The target was a STAS domain-containing protein from Actinomycetota, possibly just one domain of it, and the binder was a nanobody.

Target sequence: MRSPEAPLPEPVVWALGPGLARADIPGLCDRLEILLDAVDGVVEFDVSAVHRPDAVTVDALARLHLAARRRGRRIQISGASPGLVALLSLIGLADVLPLR

Starting nanobody: EVQLVESGGGLVQAGGFLRLSCELRGSTLRGYVMAWFRQAPGKEREFVAGMLAEGTYSEFVKGRFTISRDNAKSTVYLQMSSLKPEDTAIYFCARSRRYNADGRSEEYKYWGRGTQVTVSS

Folding the sequences together gives this model.
């Protein structure tokens, strides 16, 4: 049976750079809210440039997830290193963030 | 097939105005970064303006050029004012799905063939 709905749009991709500081996170969340108003689908965060993920990385992804969730929207993560996957799993975020 | 078609270029005197259009065929503008680049003879292609939600501009054109979009018409515009001979170039429309592609031309997958803008003194 063919779906009556059009295919979902490709996710817009936001590349997170290395060296993310905790002070940057509120600005990322503000920009995500603006972006969510401009797009219909999931926002994908490409974290492949994050070679040394740490607690700030996890905090950023958690707060971005929550910012999207407050608007009834979702994010997904691409390019996560095994180390980042482990950190996300440790705090329980791997269950709620689609990893690609 | 995704195709970008620029139009609106031409010859104009310094201080003049032009509006460039870029029609997207075979897809939608919504959810994509659209940008204008330009290339003058003997120079590398350079970023002019880009937009998904709000416009960003190179320092050479800030305050003189405005990028906008009409999603219903699948068209992106570049309104150019106070044109200078230095603005003479082929202007290209480009599309990326990377939100922070910015002025990095390698992040744009689809390109139009360009439209010539010539500004005479």
């Amino acid at each position: 049976m063919r779906s009556p709905e059009a295919p979902l749009p490709e996710p817009v991709v936001w590349a997170l750079g290395p060296g993310l500081a905790r002070a940057d996170i509120p600005g990322l969340c503000d920009r995500l809210e603006i972006l969510l108003d401009a797009v219909d689908g999931v926002v994908e965060f490409d974290v492949s440039a994050v070679h040394r993920p740490d607690a700030v990385t996890v905090d950023a992804l958690a707060r971005l997830h929550l910012a999207a969730r407050r608007r009834g929207r979702r994010i997904q993560i691409s390019g996560a290193s095994p180390g980042l996957v482990a950190l996300l799993s440790l705090i329980g975020l791997a269950d709620v963030l689609p990893l690609r | 097939e995704v195709q970008l078609v620029e139009s609106g270029g031409g010859l104009v005197q310094a201080g003049g105005f032009l509006r460039l259009s870029c029609e997207l065929r075979g897809s939608t503008l919504r959810g994509y970064v659209m940008a204008w680049f330009r290339q003058a003879p003997g120079k590398e292609r350079e970023f002019v303006a880009g937009m998904l939600a709000e416009g960003t501009y190179s320092e050479f054109v800030k305050g003189r050029f405005t990028i906008s979009r009409d999603n219903a018409k699948s068209t992106v515009y570049l309104q150019m004012s106070s044109l200078k001979p230095e603005d003479t170039a082929i202007y290209f429309c480009a599309r990326s799905r990377r939100y922070n592609a910015d002025g990095r031309s390698e992040e744009y997958k689809y390109w139009g063939r360009g439209t010539q803008v010539t500004v005479s003194s």

The site took in a target strand (Val13 to Ala15), the loop before it (Pro9 to Val12), a helix face (Arg31 to Ala38) and the loop beyond (Val39 and Asp40). Numbering runs sequentially along each chain, with no antibody scheme. All structures and binding effects here were computed, not measured, and may be mistaken.

Each round edited the template, meaning the best design so far.

## Round 1: positions 52 and 99

With Leu52 to Ile and Tyr99 to Asp, the variant was predicted to bind less well than the template. The binder's Leu52, in CDR2, had rested on the target's Leu35. Tyr99, in CDR3, had met target Trp14 and Leu35 and hydrogen-bonded backbone to backbone with Val13. The variant could not be placed reliably. A charged aspartate probably suited that greasy patch poorly, though either edit could have been responsible.

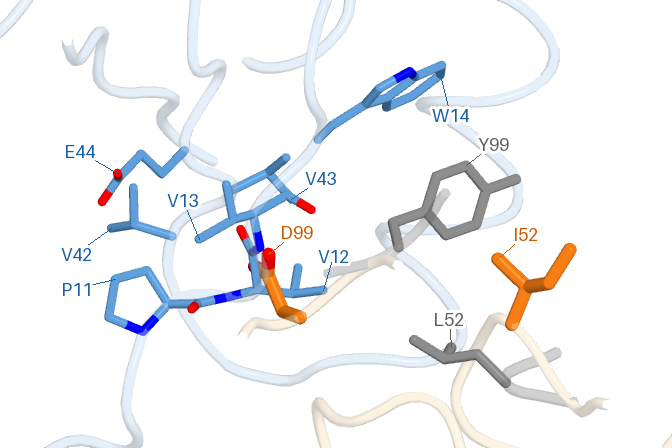
Leu52 to Ile and Tyr99 to Asp, overlaid on the earlier pose near target Val12, Val13 and Trp14, with old side chains gray, new ones orange and target residues blue. The close-ups each come from a single predicted structure, whose polar contacts are dashed; the text follows the consensus of the predictions, so the two can differ.

## Round 2: position 97

Arg97 to Ser seemed unfavorable to predicted binding. This CDR3 arginine had formed a salt bridge with the target's Glu10, lain against Glu10 and Val13, and hydrogen-bonded to the backbones of Pro11 and Val13. The serine variant's position was uncertain, plausibly because serine lacks both the reach and the charge.

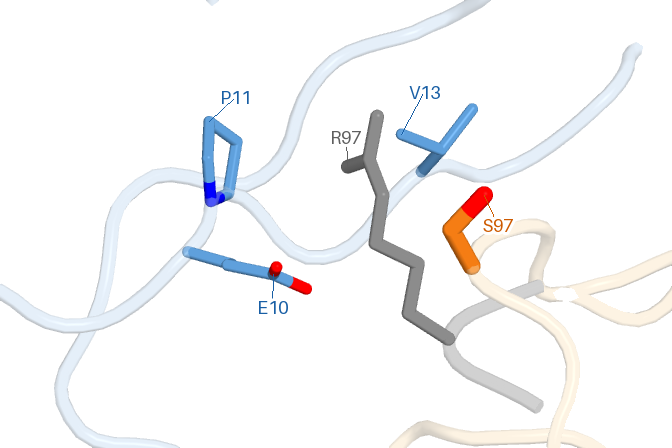
Arg97 to Ser beside target Glu10, Pro11 and Val13.

## Round 3: position 100

After Asn100 to Trp, computed binding was reduced. The CDR3 asparagine had sat against the target's Ala15 and hydrogen-bonded to its backbone. No dependable arrangement emerged with tryptophan, whose large ring may have been a poor substitute for a compact amide beside the strand.

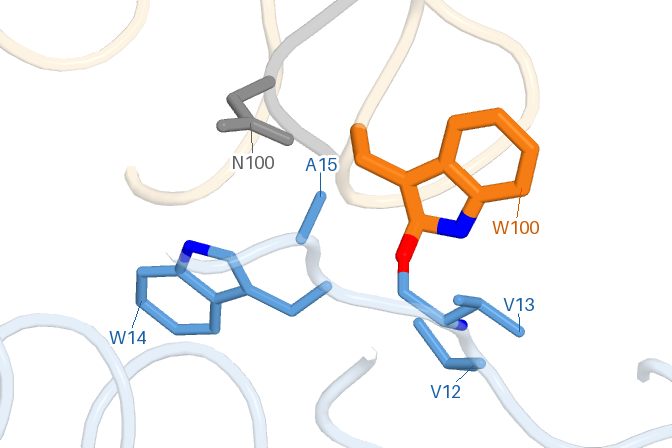
Asn100 to Trp beside target Val13, Trp14 and Ala15.

## Round 4: position 99

Tyr99 to Gly versus the template: the predicted advantage went to the template. Glycine could still offer a backbone hydrogen bond to the target's Val13, but had no ring to cover Trp14 and Leu35. The complex became uncertain, suggesting that the side chain mattered, whether for packing or for steadying CDR3.

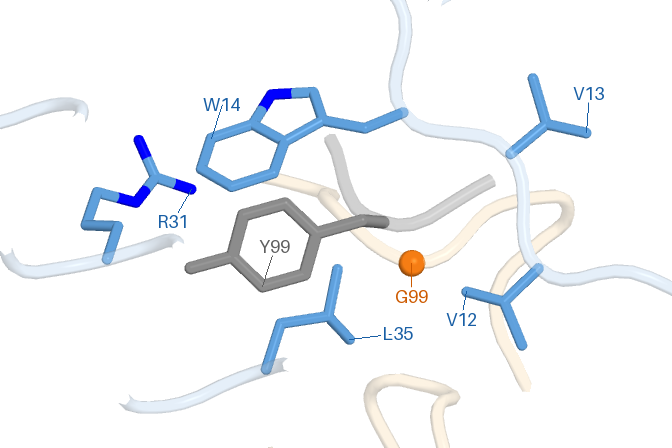
Tyr99 to Gly near target Val13, Trp14 and Leu35.

## Round 5: position 97

Arg97 to Tyr left the template the better predicted binder, and the variant had no trustworthy placement. Tyrosine is large and can hydrogen-bond, but cannot form a salt bridge with the target's Glu10. Alongside the serine result, this suggested that the position needed arginine's charge or flexible reach.

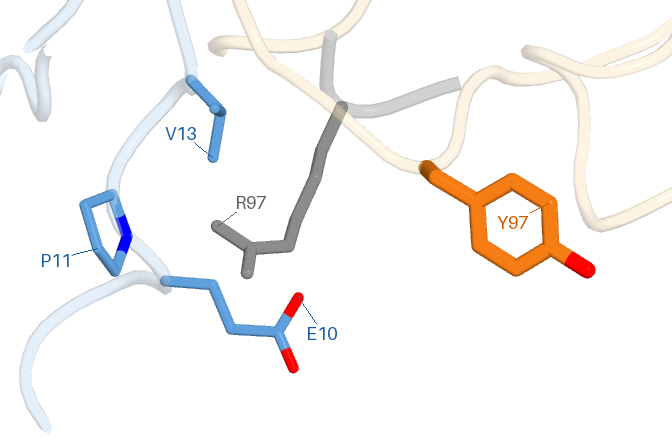
Arg97 to Tyr, overlaid on the earlier pose by target Glu10, Pro11 and Val13.

## Round 6: position 31

Gly31 to Ser appeared to favor binding in the prediction. The CDR1 glycine had only grazed the target's Val12, Ala38 and Val39. Serine settled against Val39 and hydrogen-bonded to the backbone of Asp40, while the binder's Leu52 gained contact with target Ala38 and Val39. A small polar side chain apparently filled the gap without crowding it. This variant became the template.

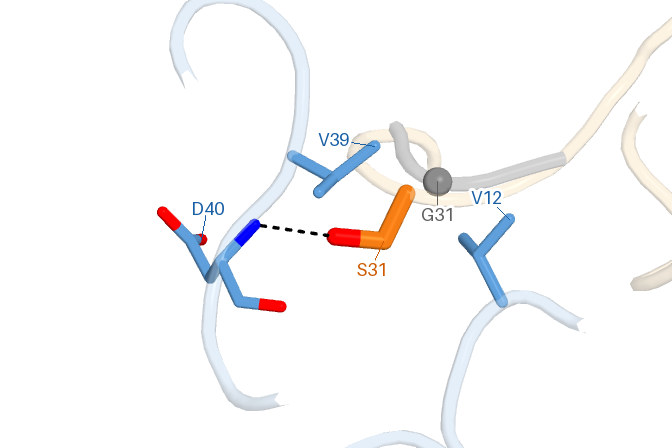
Gly31 to Ser beside target Val12, Val39 and Asp40.

## Round 7: positions 32 and 98

Following Tyr32 to Phe and Arg98 to Glu, predicted binding fell sharply. Tyr32, in CDR1, had leaned on the target's Pro9, while Arg98, in CDR3, had lain against target Val13 and formed a salt bridge with Asp46. The variant's placement was unresolved. Glutamate might have been repelled by Asp46, but its effect could not be separated from losing the tyrosine hydroxyl.

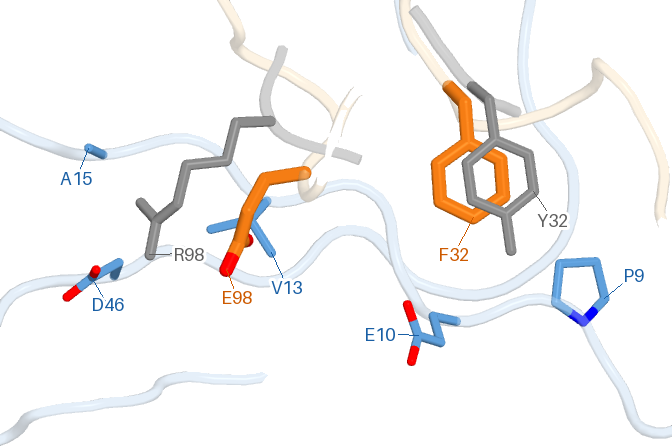
Tyr32 to Phe and Arg98 to Glu, overlaid on the earlier pose near target Pro9, Val13 and Asp46.

## Round 8: position 98

Arg98 to Pro against the template: a large predicted advantage to the template. No reliable complex emerged. Position 98 sat between two binder residues that hydrogen-bonded to the backbone of the target's Val13. Proline restricts the chain and lacks an amide hydrogen, so it may have disrupted this strand-like pairing.

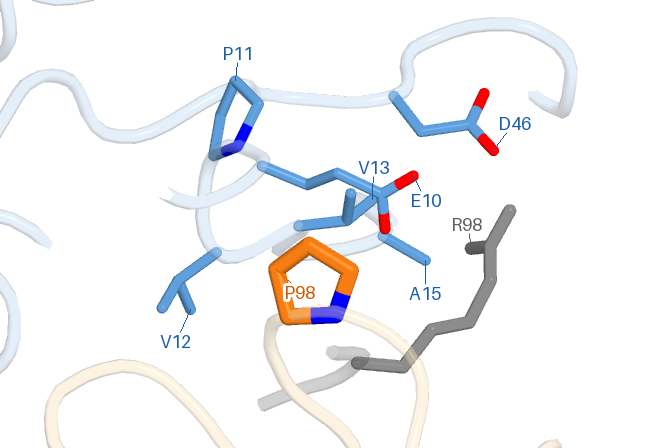
Arg98 to Pro, overlaid on the earlier pose near target Val13, Ala15 and Asp46.

## Round 9: position 55

With Gly55 to Thr, the variant was predicted to outperform the template. Neither residue at this CDR2 position touched the target consistently. Elsewhere, the binder's Arg30 lost its hydrogen bond to the backbone of target Ala38, and Leu52 lost contact with that same alanine. The contacts did not explain the gain, but Thr55 was carried forward.

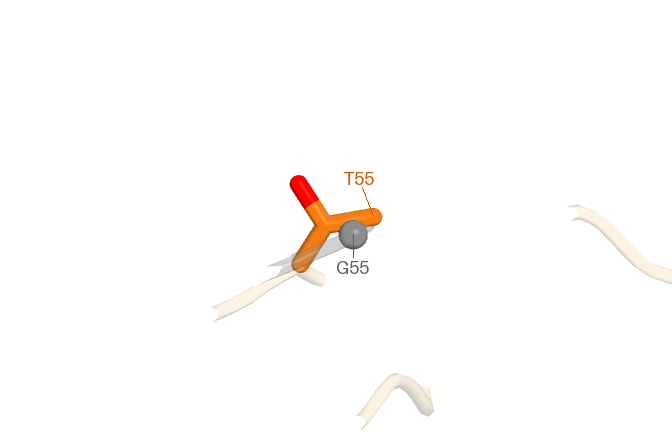
Gly55 to Thr, with no target residue close enough to be drawn.

## Round 10: positions 53 and 98

Ala53 to Gly with Arg98 to Pro looked very unfavorable to modelled binding, and the variant could not be positioned with confidence. Glycine removed the CDR2 methyl group that had touched the target's Leu35. Proline alone had already caused a large predicted loss, so this round said little about position 53.

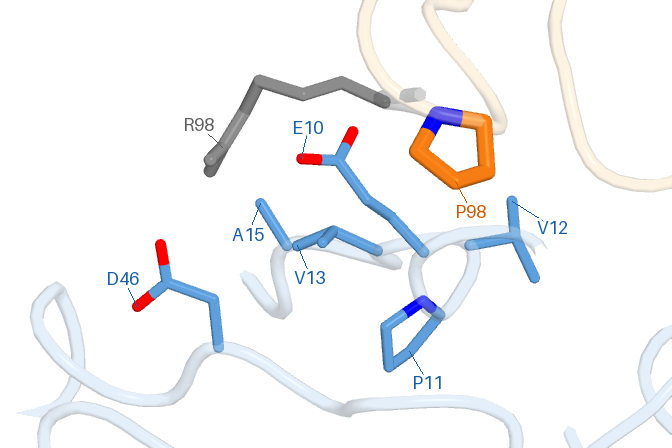
Arg98 to Pro, overlaid on the earlier pose near target Val12, Val13 and Asp46.

## Round 11: positions 98 and 100

Once Arg98 to Gly and Asn100 to Pro were made, expected binding was much reduced. Gly98 merely brushed the target's Val13, with no salt bridge to Asp46. Pro100 skimmed target Trp14 and Arg31 instead of bonding to Ala15.

CDR1 contacts shifted too. The binder's Ser31 and Tyr32 gained hydrogen bonds to target Glu10, but Ser31 left Val39, and binder Arg30 lost its hold on Asp37 and Ala38. Together the edits seemed to loosen CDR3's grip beyond what the new bonds could repay.

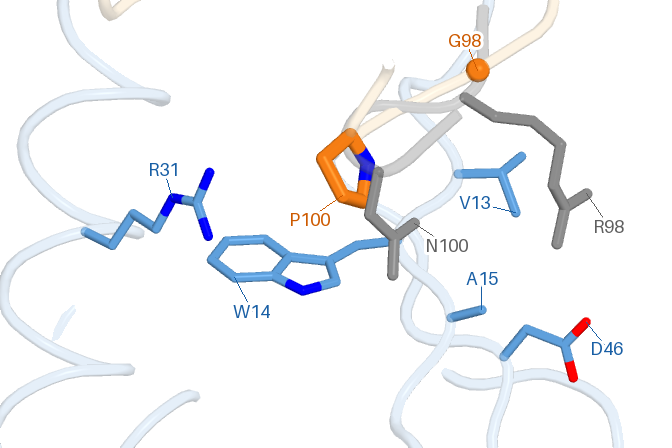
Arg98 to Gly and Asn100 to Pro near target Val13, Trp14, Ala15 and Asp46.

## Round 12: position 52

Leu52 to Met versus the template: the prediction strongly favored the template. Methionine kept leucine's contacts with the target's Leu35 and Val39 and also reached Val12, so the contacts did not account for the drop. Leucine's particular shape may have fitted this hydrophobic patch better than a longer, more flexible chain.

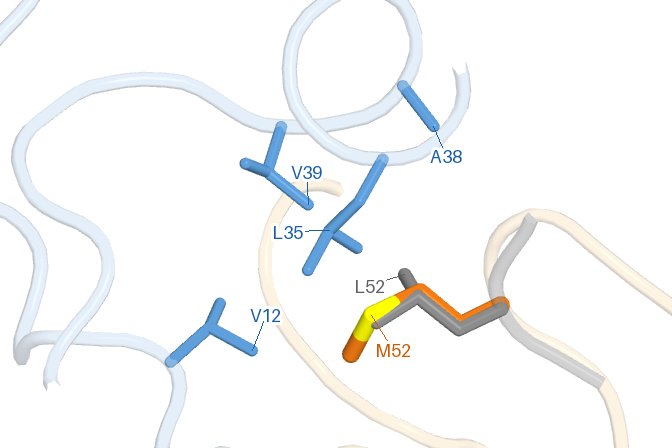
Leu52 to Met among target Val12, Leu35, Ala38 and Val39.

## Round 13: positions 32 and 53

Tyr32 to Leu with Ala53 to Leu left the template the far better predicted binder. Leu32 lost the tyrosine's contact with the target's Pro9. Leu53 touched target Ile34 as well as Leu35, but the binder's Leu52 came off Leu35, while Arg30 regained its bond to Ala38. Crowding at the helix, the missing ring, or both could have been the cause.

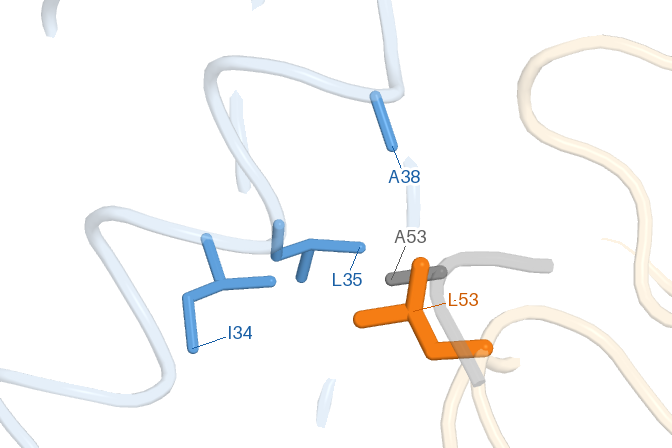
Ala53 to Leu beside target Ile34, Leu35 and Ala38.

## Round 14: positions 56 and 98

Thr56 to Gln with Arg98 to Ile appeared favorable to computed binding. Position 56, in CDR2, made no lasting target contact before or after. Ile98 stayed against the target's Val13 but gave up the salt bridge to Asp46. Meanwhile, the binder's Arg97 picked up its salt bridge to target Glu10, also seen in the starting design.

Isoleucine is hydrophobic and favors extended backbones, which may have suited the strand, though neither edit was tested alone. Both entered the template.

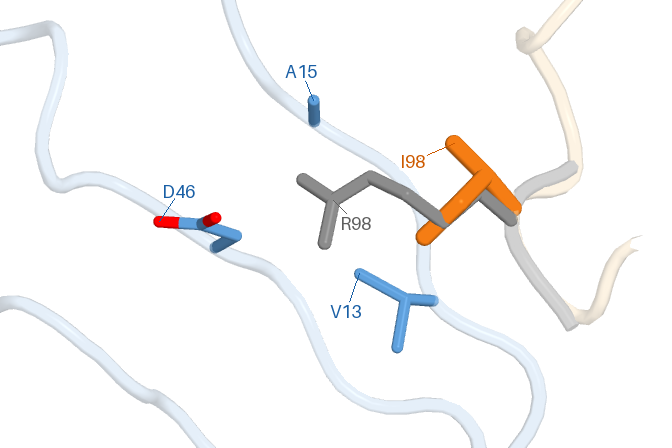
Arg98 to Ile near target Val13, Ala15 and Asp46.

## Round 15: position 31

After Ser31 to Trp, predicted binding dropped steeply. Tryptophan spread across the target's Arg2, Pro9, Val39 and Asp40, and the binder's Tyr99 gained contact with target Val12. However, serine's hydrogen bond to Asp40 disappeared, and binder Arg30 lost its bond to Asp37 and its packing against Asp40. The ring probably disturbed a polar arrangement that serine had supported.

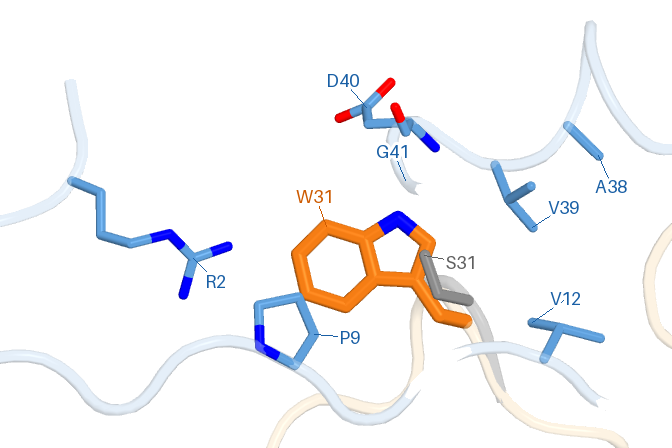
Ser31 to Trp among target Arg2, Pro9, Val39 and Asp40.

## Round 16: position 97

Arg97 to Tyr, tried against the updated template, lost by a wide predicted margin. Again no reliable placement emerged. The intervening edits had apparently not relieved the need for arginine's links to the target's Glu10 and Pro11.

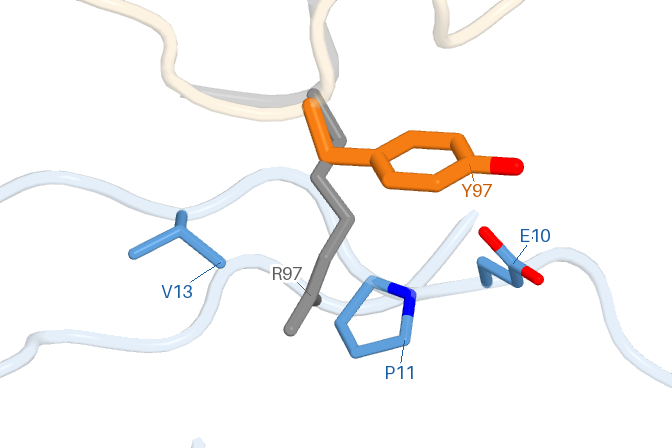
Arg97 to Tyr beside target Glu10, Pro11 and Val13.

## The final design

The best design came from round 14 and carried Gly31 to Ser, Gly55 to Thr, Thr56 to Gln and Arg98 to Ile. It was predicted to bind far better than the start, with a confidently modelled interface.

Final nanobody: EVQLVESGGGLVQAGGFLRLSCELRGSTLRSYVMAWFRQAPGKEREFVAGMLAETQYSEFVKGRFTISRDNAKSTVYLQMSSLKPEDTAIYFCARSRIYNADGRSEEYKYWGRGTQVTVSS

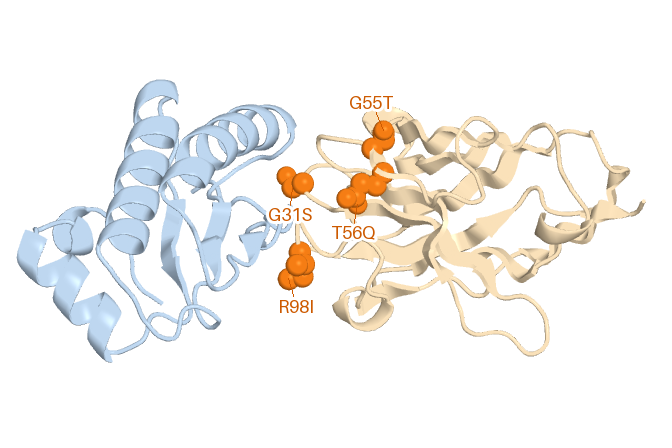
The whole final complex, with the target pale blue, the binder pale orange and side chains that differ from the start as orange spheres.

## What this target wants

The predictions favored a CDR3 paired with the target's strand: long, positive Arg97 for Glu10, aromatic Tyr99 over Trp14 and Leu35, and compact, polar Asn100 at Ala15. Hydrophobic Ile98 was compatible with Val13, and the salt bridge to Asp46 proved dispensable in that design.

In CDR1, they favored small, polar Ser31 at the target's Val39 and Asp40, beside Arg30, which formed a salt bridge with Asp40 but was never varied. In CDR2, Leu52 and Ala53 supplied modest hydrophobic side chains for the target's helix. Support for Ala53, Tyr32 and the noncontacting Gln56 came only from paired edits, and the benefit of Thr55 remained unexplained.

The predictions argued against proline at binder position 98, tryptophan at 31 or 100, methionine at 52, and stripping away Arg97's charge or Tyr99's ring. Touching more of the target was no guarantee of better predicted binding.